The target is isoform 2 of the 60S ribosomal export protein NMD3.

Target sequence: MEYMAESIEHSPGHILCCECGVPISPNPANICVACLRSKVDISQGVPKQVSISFCKQCQRYFQPPASWVQCALESRELLALCLKKIKAPLSKVRLVDAGFVWTEPHSKRLKVKLTIQKEVMNGAILQQVFVVDYVVQSQMCGDCHRVEAKDFWKAVIQVRQKTLHKKTFYYLEQLILKYGMHQNTLRIKEIHGEFKFKRI

Starting minibinder sequence: DVITEQVVIEAKKDDKEEMKRVVKTFMKILIALAQIMGKPVYIRMNIRGEIFYIDLFPKGNTVTVIIRDEDGNIIKEYIVEN

Structure prediction before any mutation:
Amino acid sequence: MEYMAESIEHSPGHILCCECGVPISPNPANICVACLRSKVDISQGVPKQVSISFCKQCQRYFQPPASWVQCALESRELLALCLKKIKAPLSKVRLVDAGFVWTEPHSKRLKVKLTIQKEVMNGAILQQVFVVDYVVQSQMCGDCHRVEAKDFWKAVIQVRQKTLHKKTFYYLEQLILKYGMHQNTLRIKEIHGEFKFKRI
Amino acid sequence: DVITEQVVIEAKKDDKEEMKRVVKTFMKILIALAQIMGKPVYIRMNIRGEIFYIDLFPKGNTVTVIIRDEDGNIIKEYIVEN
Repeated sequence: MEYMAESIEHSPGHILCCECGVPISPNPANICVACLRSKVDISQGVPKQVSISFCKQCQRYFQPPASWVQCALESRELLALCLKKIKAPLSKVRLVDAGFVWTEPHSKRLKVKLTIQKEVMNGAILQQVFVVDYVVQSQMCGDCHRVEAKDFWKAVIQVRQKTLHKKTFYYLEQLILKYGMHQNTLRIKEIHGEFKFKRI
Repeated sequence: DVITEQVVIEAKKDDKEEMKRVVKTFMKILIALAQIMGKPVYIRMNIRGEIFYIDLFPKGNTVTVIIRDEDGNIIKEYIVEN
């Protein structure tokens, strides 16, 4: 394919792209930038799907090695956290731009559009645009886990009366509030069923 | 016709004084409940796998407290006056 038309001005020392035939300056691959772009994937080392941990209880995102940070959706802070997750693969290219792509609020995915550059062939600079999917996985943070039960002593107390009155629940709640015990009470539940007493 | 309420309470494992306060305070709550209702209150308390049976018998302005271990042996018995 050598249809170059006389409207194209040739300079001494130009060669033709071995794929499409356009005039180019000599390079090690003898391929124009457009054809080279179709053959080289400079994003190859960058993962396209990554997991990120989110604690639903306190609504924070995990930041390795051991911290949890509060980030608004599509915030600059959340973007920085996403990019840090793939820092090592990204260090092999030049990051030109990064931004969130809108997703449905309940999709459990963060989509980050990346524009990267890398020099190939001693002077050819390739640019690619692609999207990385960050799959949001639920993981309870250590602080919330300690609140839930692991660092706390627990007691189950069953209070039974042989009366038909429903007032027991109301009085128990009021007394718990009066004595400030609500801070130590996880739940109160009315249950029905046999409660075996041991009598002597 | 028996009404059973289940309460789950907690305290920090490494704070012995908090654990004592929580148990003592909840006992005060239960004694007050028995006094207010004017009816016997029967309690099964499971504290970290250790089971206690507590009977509260109100009479006038007093409440008799009987605490039994898992096997039904009385380990403590006393009267509280208002």

All structures and binding effects described here are predicted by computation, not measured in a laboratory.

The first candidate is Gln6Arg + Lys13Ser + Ile29Asp. On the binder's first strand, Gln6 hydrogen-bonds to target Gln158, and Lys13 lies against target Asp151, Phe152 and Trp153. Ile29, on the binder's first helix, nestles among target Leu175, Ile176, Tyr179 and Met181. This variant is predicted to bind far worse, and the starting design remains the current lead. No reliable binding arrangement emerges. Burying aspartate in an oily patch is a likely cause, though the other substitutions may contribute.

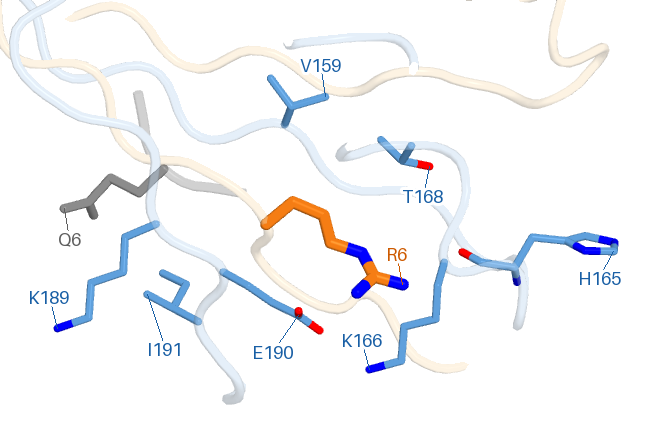
Gln6Arg, overlaid on the earlier pose near target Val159, Lys189, Glu190 and Ile191, with the old side chain gray, the new one orange and target residues blue. Each close-up shows one of several predicted models, with close polar atoms joined by dashes; only those that persist from model to model count as bonds in the text.

Next comes Leu33Val + Asp71Glu. Helical Leu33 touches target Thr168, Tyr171 and Leu175, while loop residue Asp71 has no lasting partner. With these substitutions, the modelled complex stays about as strong, and the lead is unchanged. Val33 keeps target Thr168 and trades the others for Leu172, and Glu71 stays free. A smaller hydrophobic side chain apparently serves at position 33.

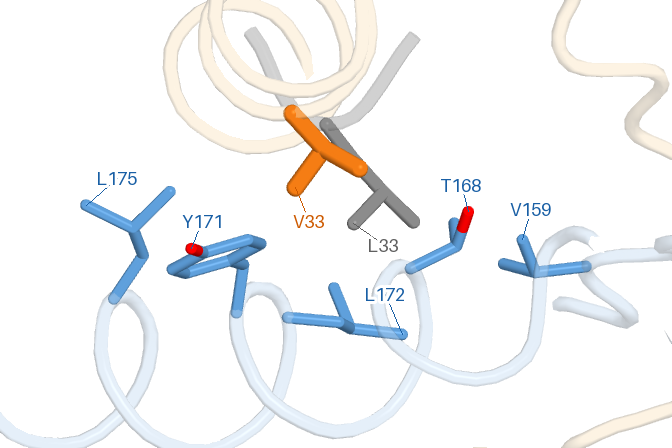
Leu33Val with target Thr168, Tyr171, Leu172 and Leu175.

Glu18Arg + Ala32Lys alters the same helix, where Glu18 hydrogen-bonds to target Asn184 and Ala32 rests on target Leu175. Should the binder carry this pair, its predicted affinity falls, so both are dropped. Arg18 only grazes Asn184, while Lys32 still meets Leu175. The lost hydrogen bond could be responsible, as could the added positive charge near a target helix rich in lysine.

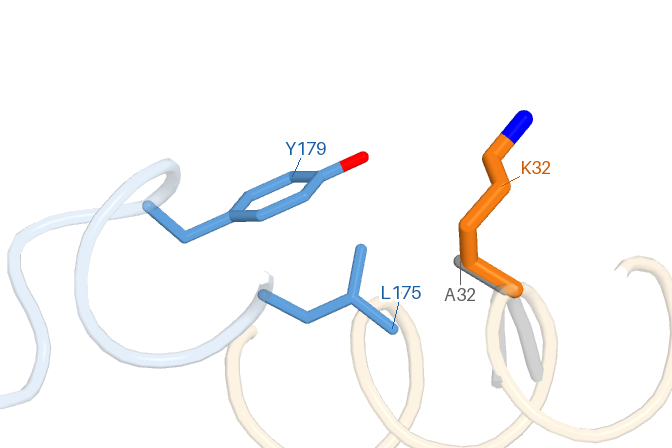
Ala32Lys with target Leu175 and Tyr179.

In Lys12Glu + Phe26Glu, the binder gives up a strand lysine touching target Phe152 and a helix phenylalanine touching target Ile157, Ile176 and Met181. Compared with the current lead, it shows a predicted loss of affinity and is set aside. Glu12 adds contact with target Lys154, but Glu26 loses Ile176. The binder shifts, breaking backbone bonds to target Gln161 and Ile191. A carboxylate probably fits poorly among the ring's hydrophobic neighbors.

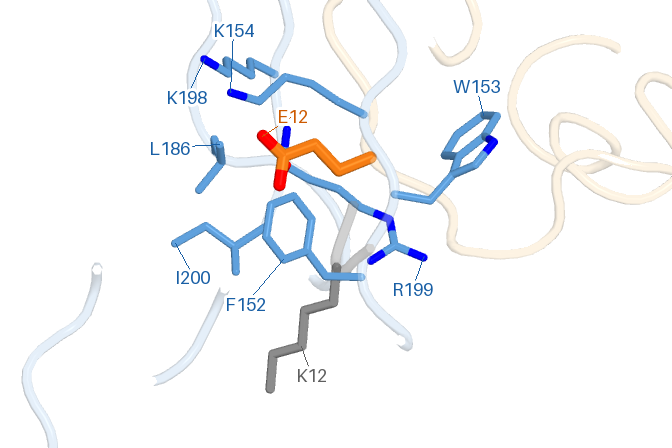
Lys12Glu near target Phe152, Trp153 and Lys154, with the old binder overlaid on the new pose.

The following candidate is Ala11Ser + Tyr42Lys + Asp71Asn. Ala11 touches and pairs backbones with target Trp153. Tyr42, on the second strand, pairs with target Arg160 and touches Phe197, while Asp71 is unengaged. The variant is modelled as a worse binder than the lead, which stands. Ser11 bonds to the backbone of target Lys154, neither Lys42 nor Asn71 holds a partner, and the binder moves. Disrupted strand pairing may explain the loss, with lysine perhaps repelled by Arg160.

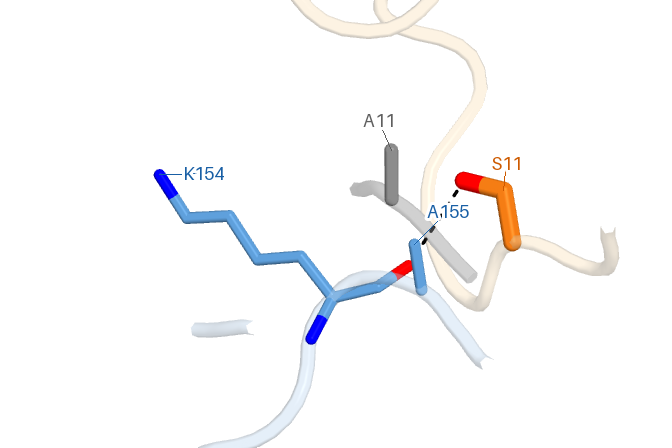
Ala11Ser near target Lys154 and Ala155, with the old binder overlaid on the new pose.

Ile29Phe changes only the helix residue seated among target Leu175, Ile176, Tyr179 and Met181. It would seem to leave predicted affinity lower, so isoleucine stays. Phe29 reaches target Leu172 but loses Met181, and the binder shifts, forfeiting its backbone bond from Ile3 to target Gln161. Hydrophobicity alone appears insufficient here: the site probably also selects for size and shape.

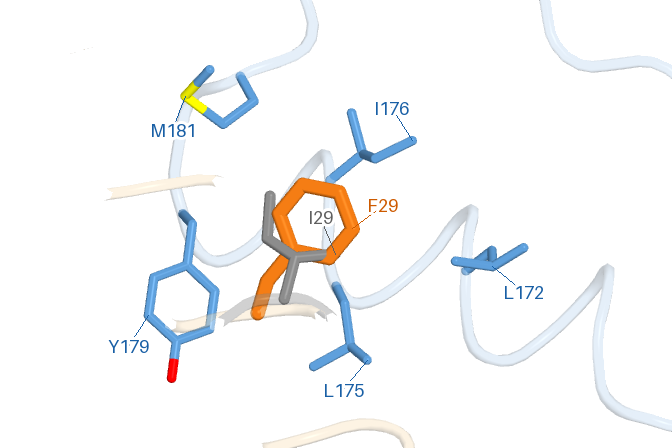
Ile29Phe with target Leu172, Leu175, Ile176, Tyr179 and Met181.

Met19Leu replaces a helix residue that leans on target Trp153. Here the prediction is that the variant binds about the same, and it is not adopted. Leu19 leans on the same ring, suggesting that either nonpolar side chain can cover it.

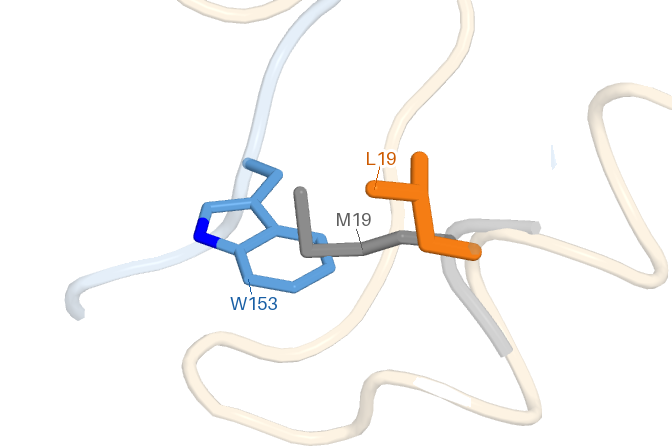
Met19Leu with target Trp153.

Glu5Tyr + Val8Leu + Gly72Trp changes two strand positions and a loop. Glu5 pairs with target Val159 and lies against Phe169 and the like-charged Glu190. Val8 pairs with target Leu186 and Arg187, and Gly72 just brushes target Ile200. With this trio, the computed complex holds much as before, leaving the lead in place. Tyr5 removes the like-charge pairing and adds target Thr168, Leu8 keeps the same partners, and Trp72 meets target Arg199. The extra contacts bring no clear net benefit.

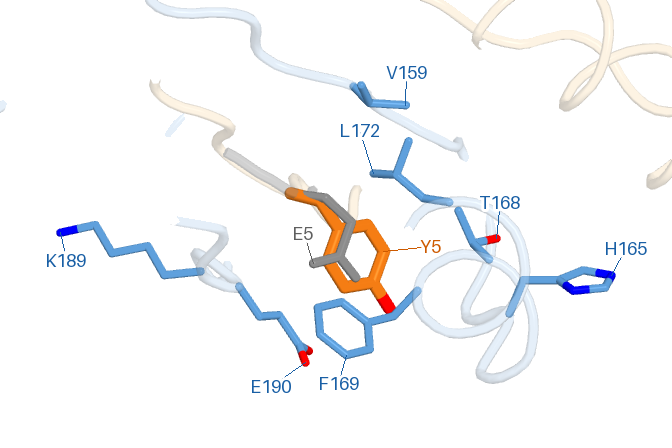
Glu5Tyr near target Val159, Thr168, Phe169 and Glu190, with the old binder overlaid on the new pose.

Val41Ala trims a second-strand residue that only skims target Val159, Arg160 and Gln161. Should the binder carry it, affinity is expected to rise, and this candidate becomes the current lead. Ala41 settles against Gln161. Elsewhere, binder Ile3, Glu5 and Val7 gain contact with target Glu190, Thr168 and Leu172, respectively. Removing a branched side chain may let the two proteins sit closer.

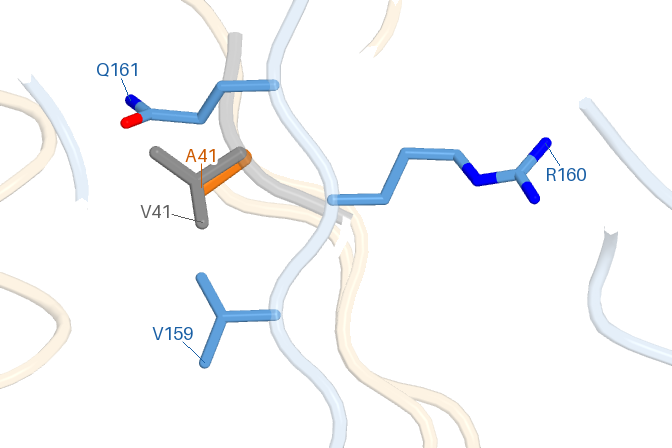
Val41Ala with target Val159, Arg160 and Gln161.

Next door is Tyr42Asp. In the new lead, Tyr42 pairs backbones with target Arg160 and touches Ile200. Compared with that lead, the candidate shows essentially no change in predicted affinity and is not kept. Asp42 preserves the backbone bond and forms a salt bridge with Arg160, which may simply offset the lost ring contact.

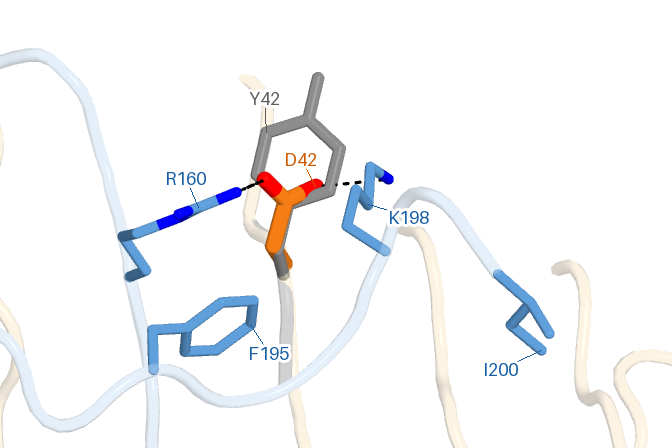
Tyr42Asp with target Arg160, Phe195, Lys198 and Ile200.

Asp1Glu + Ala32Asn + Tyr42Phe involves the binder's N-terminal residue, backbone-bonded to target Thr163, the helix alanine on target Leu175, and the same tyrosine beside target Arg160 and Ile200. The variant is modelled as about as good a binder as the lead, which is retained. Glu1 and Phe42 keep their backbone bonds, with the ring now on target Phe197. Asn32 adds a hydrogen bond to target Tyr179, but neighboring binder Lys28 loses touch with it. At position 42, preserving strand pairing seems to matter more than having tyrosine.

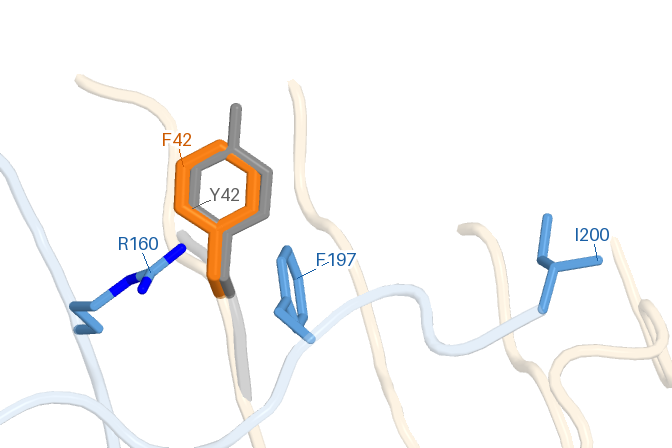
Tyr42Phe with target Arg160, Phe197 and Ile200.

Val22Gln + Asp71Asn changes a helix valine resting on target Met181 and the still unengaged loop aspartate. The pair appears to leave computed affinity lower and is discarded. Gln22 leaves Met181 for target Trp153 and Asn184, while Asn71 finds no partner. Swapping a compact hydrophobic group for a longer polar one is the plausible cost, although Asp71Asn is not tested alone.

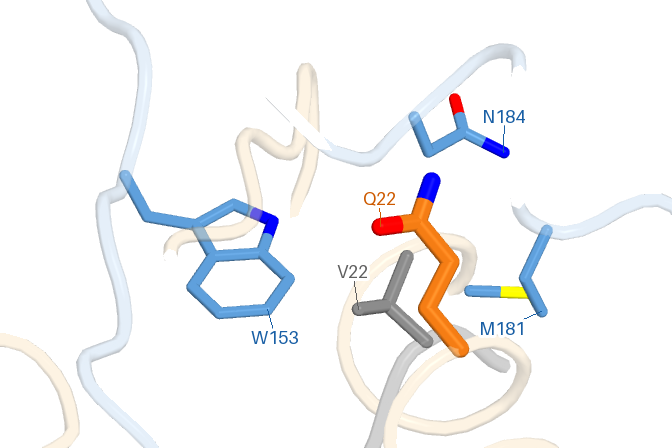
Val22Gln with target Trp153, Met181 and Asn184.

In Ala11Val + Lys39Tyr, the outgoing residues are the strand alanine paired with target Trp153 and a loop lysine hydrogen-bonded through the backbone to target Gln161. This variant is predicted to bind better and takes over as the current lead. Tyr39 keeps that bond and adds contact with target Thr163.

The binder's first strand also slides two residues along the target. Val11 now pairs with target Ala155, Glu5 with target Gln161, and Ile3 with target Thr163. A two-residue slide keeps side chains on the same face of a sheet but gives them new neighbors. Valine's preference for strands and tyrosine's added contact could both favor this register, and their effects cannot be separated.

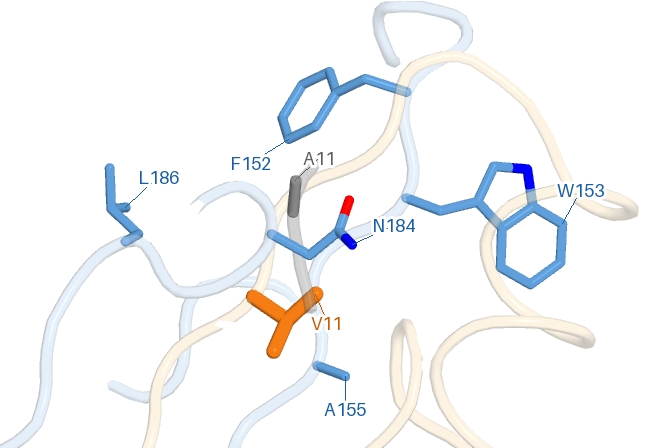
Ala11Val with target Phe152, Trp153, Ala155, Asn184 and Leu186.

Ile51Glu changes a third-strand residue lying against target Lys56. With it, the modelled complex stays about as stable, so the lead keeps isoleucine. Glu51 still touches Lys56 without forming a salt bridge, a reminder that neighboring opposite charges need not pair up.

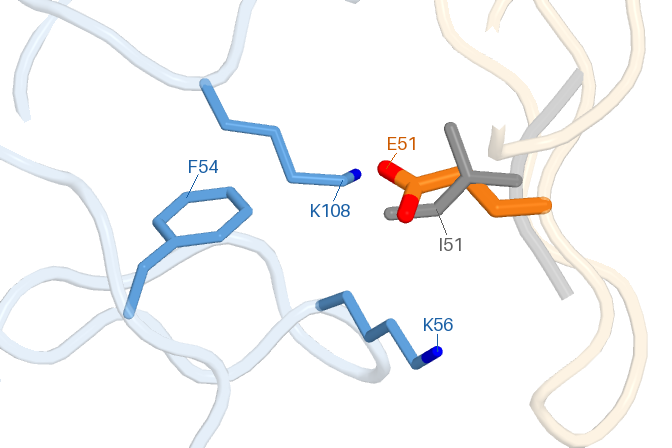
Ile51Glu with target Phe54, Lys56 and Lys108.

Asp14Arg reverses the charge of a loop residue in glancing contact with target Asp151 and Phe152. Should the binder carry it, predicted affinity holds steady, and the lead stands. Arg14 merely brushes target Phe152 and Trp153, so the position is probably too peripheral for its charge to count.

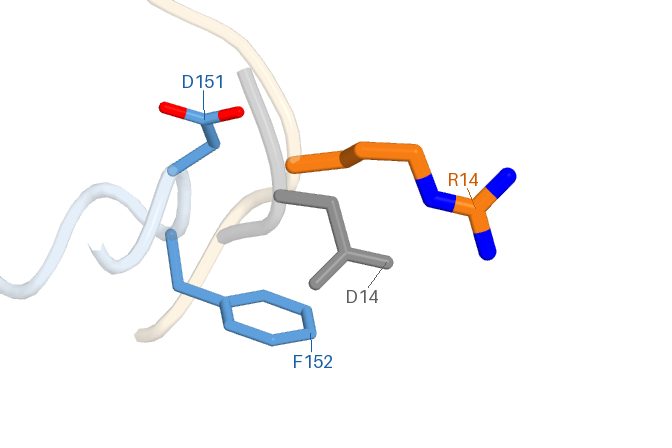
Asp14Arg with target Asp151 and Phe152.

Glu5Gln + Lys13Ile + Ile43Val alters three strand positions. Glu5 now hydrogen-bonds to target Thr163, Thr168 and the backbone of Lys167 and Thr168, but remains near the like-charged Glu190. Lys13 pairs with target Trp153 and hydrogen-bonds to Asn184, and Ile43 touches target Val159. Compared with the current lead, this candidate shows a predicted gain in affinity and replaces it.

Gln5 keeps the hydrogen bonds, adds one to the backbone of target His165 and removes the charge conflict. Unlike glutamate, its amide can donate as well as accept. Ile13 trades the Asn184 bond for contact with Trp153, Val43 still meets Val159, and binder Ile9 and Val11 gain hydrophobic neighbors. Any of the three substitutions may contribute.

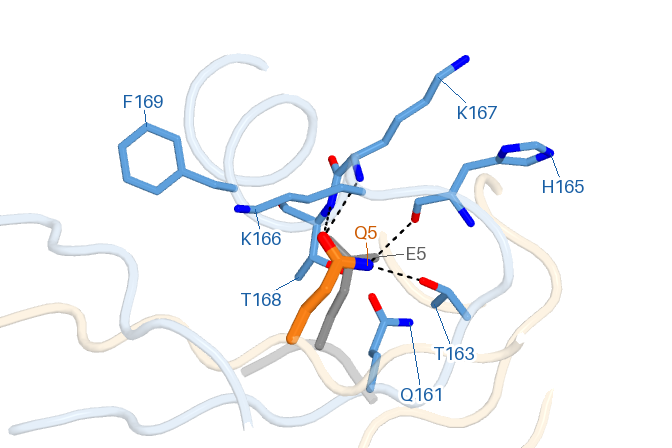
Glu5Gln with target Gln161, Thr163, His165, Lys166, Lys167 and Thr168.

Val2Glu replaces a residue in the binder's N-terminal tail that touches target Lys162. The variant is modelled as binding about as well as the lead and is not carried forward. Glu2 extends to target Thr163 and Leu164 but makes no salt bridge with Lys162, and the wider contact apparently adds little.

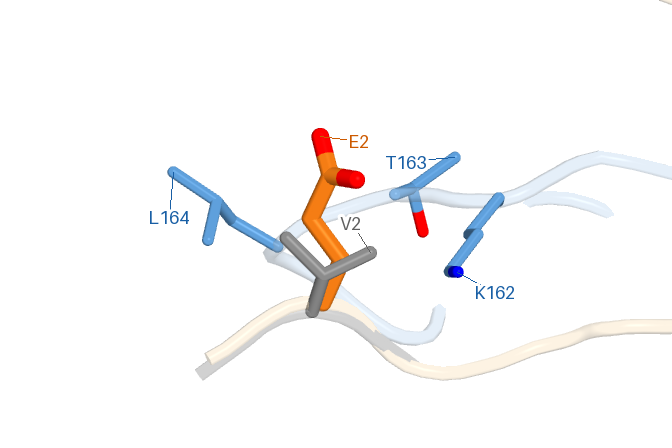
Val2Glu with target Lys162, Thr163 and Leu164.

The best design overall carries Glu5Gln + Ala11Val + Lys13Ile + Lys39Tyr + Val41Ala + Ile43Val. It is predicted to bind far better than the starting design, with a confidently modelled interface.

Final sequence: DVITQQVVIEVKIDDKEEMKRVVKTFMKILIALAQIMGYPAYVRMNIRGEIFYIDLFPKGNTVTVIIRDEDGNIIKEYIVEN

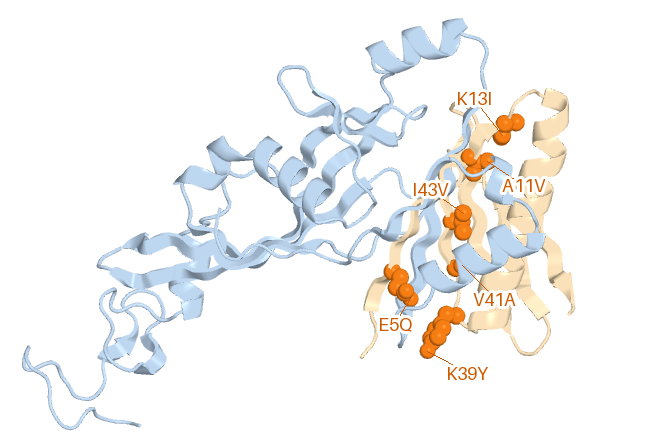
The final complex, with the target pale blue, the binder pale orange and side chains that differ from the start as orange spheres.

The predictions favor a binder that extends this target's sheet. The binder's first strand pairs with the target from Trp153 to Thr163 and from Asn184 to Ile191, while its second pairs from Lys154 to Arg160. In the preferred register, branched hydrophobic residues at binder positions 7, 9, 11 and 13 face target Leu172, Ile176, Ile157 and Trp153. Position 5 suits a neutral hydrogen-bonding side chain aimed at the target loop after Thr163. Small alanine is favored at 41, the best-isolated gain, while Tyr39 and Val43 arrive as parts of successful combinations.

The binder's helix should present nonpolar side chains: Phe26 and Ile29 toward target Ile176 and Met181, an aliphatic residue at 33 toward target Leu172, and methionine or leucine at 19 toward target Trp153. The models argue against an aromatic ring at 29 and, less directly, against acids at 26 or 29, glutamine at 22, serine at 11, lysine at 42, and arginine at 18 combined with lysine at 32. Adding charge at binder positions 2, 42 or 51, or reversing it at 14, brings no predicted gain.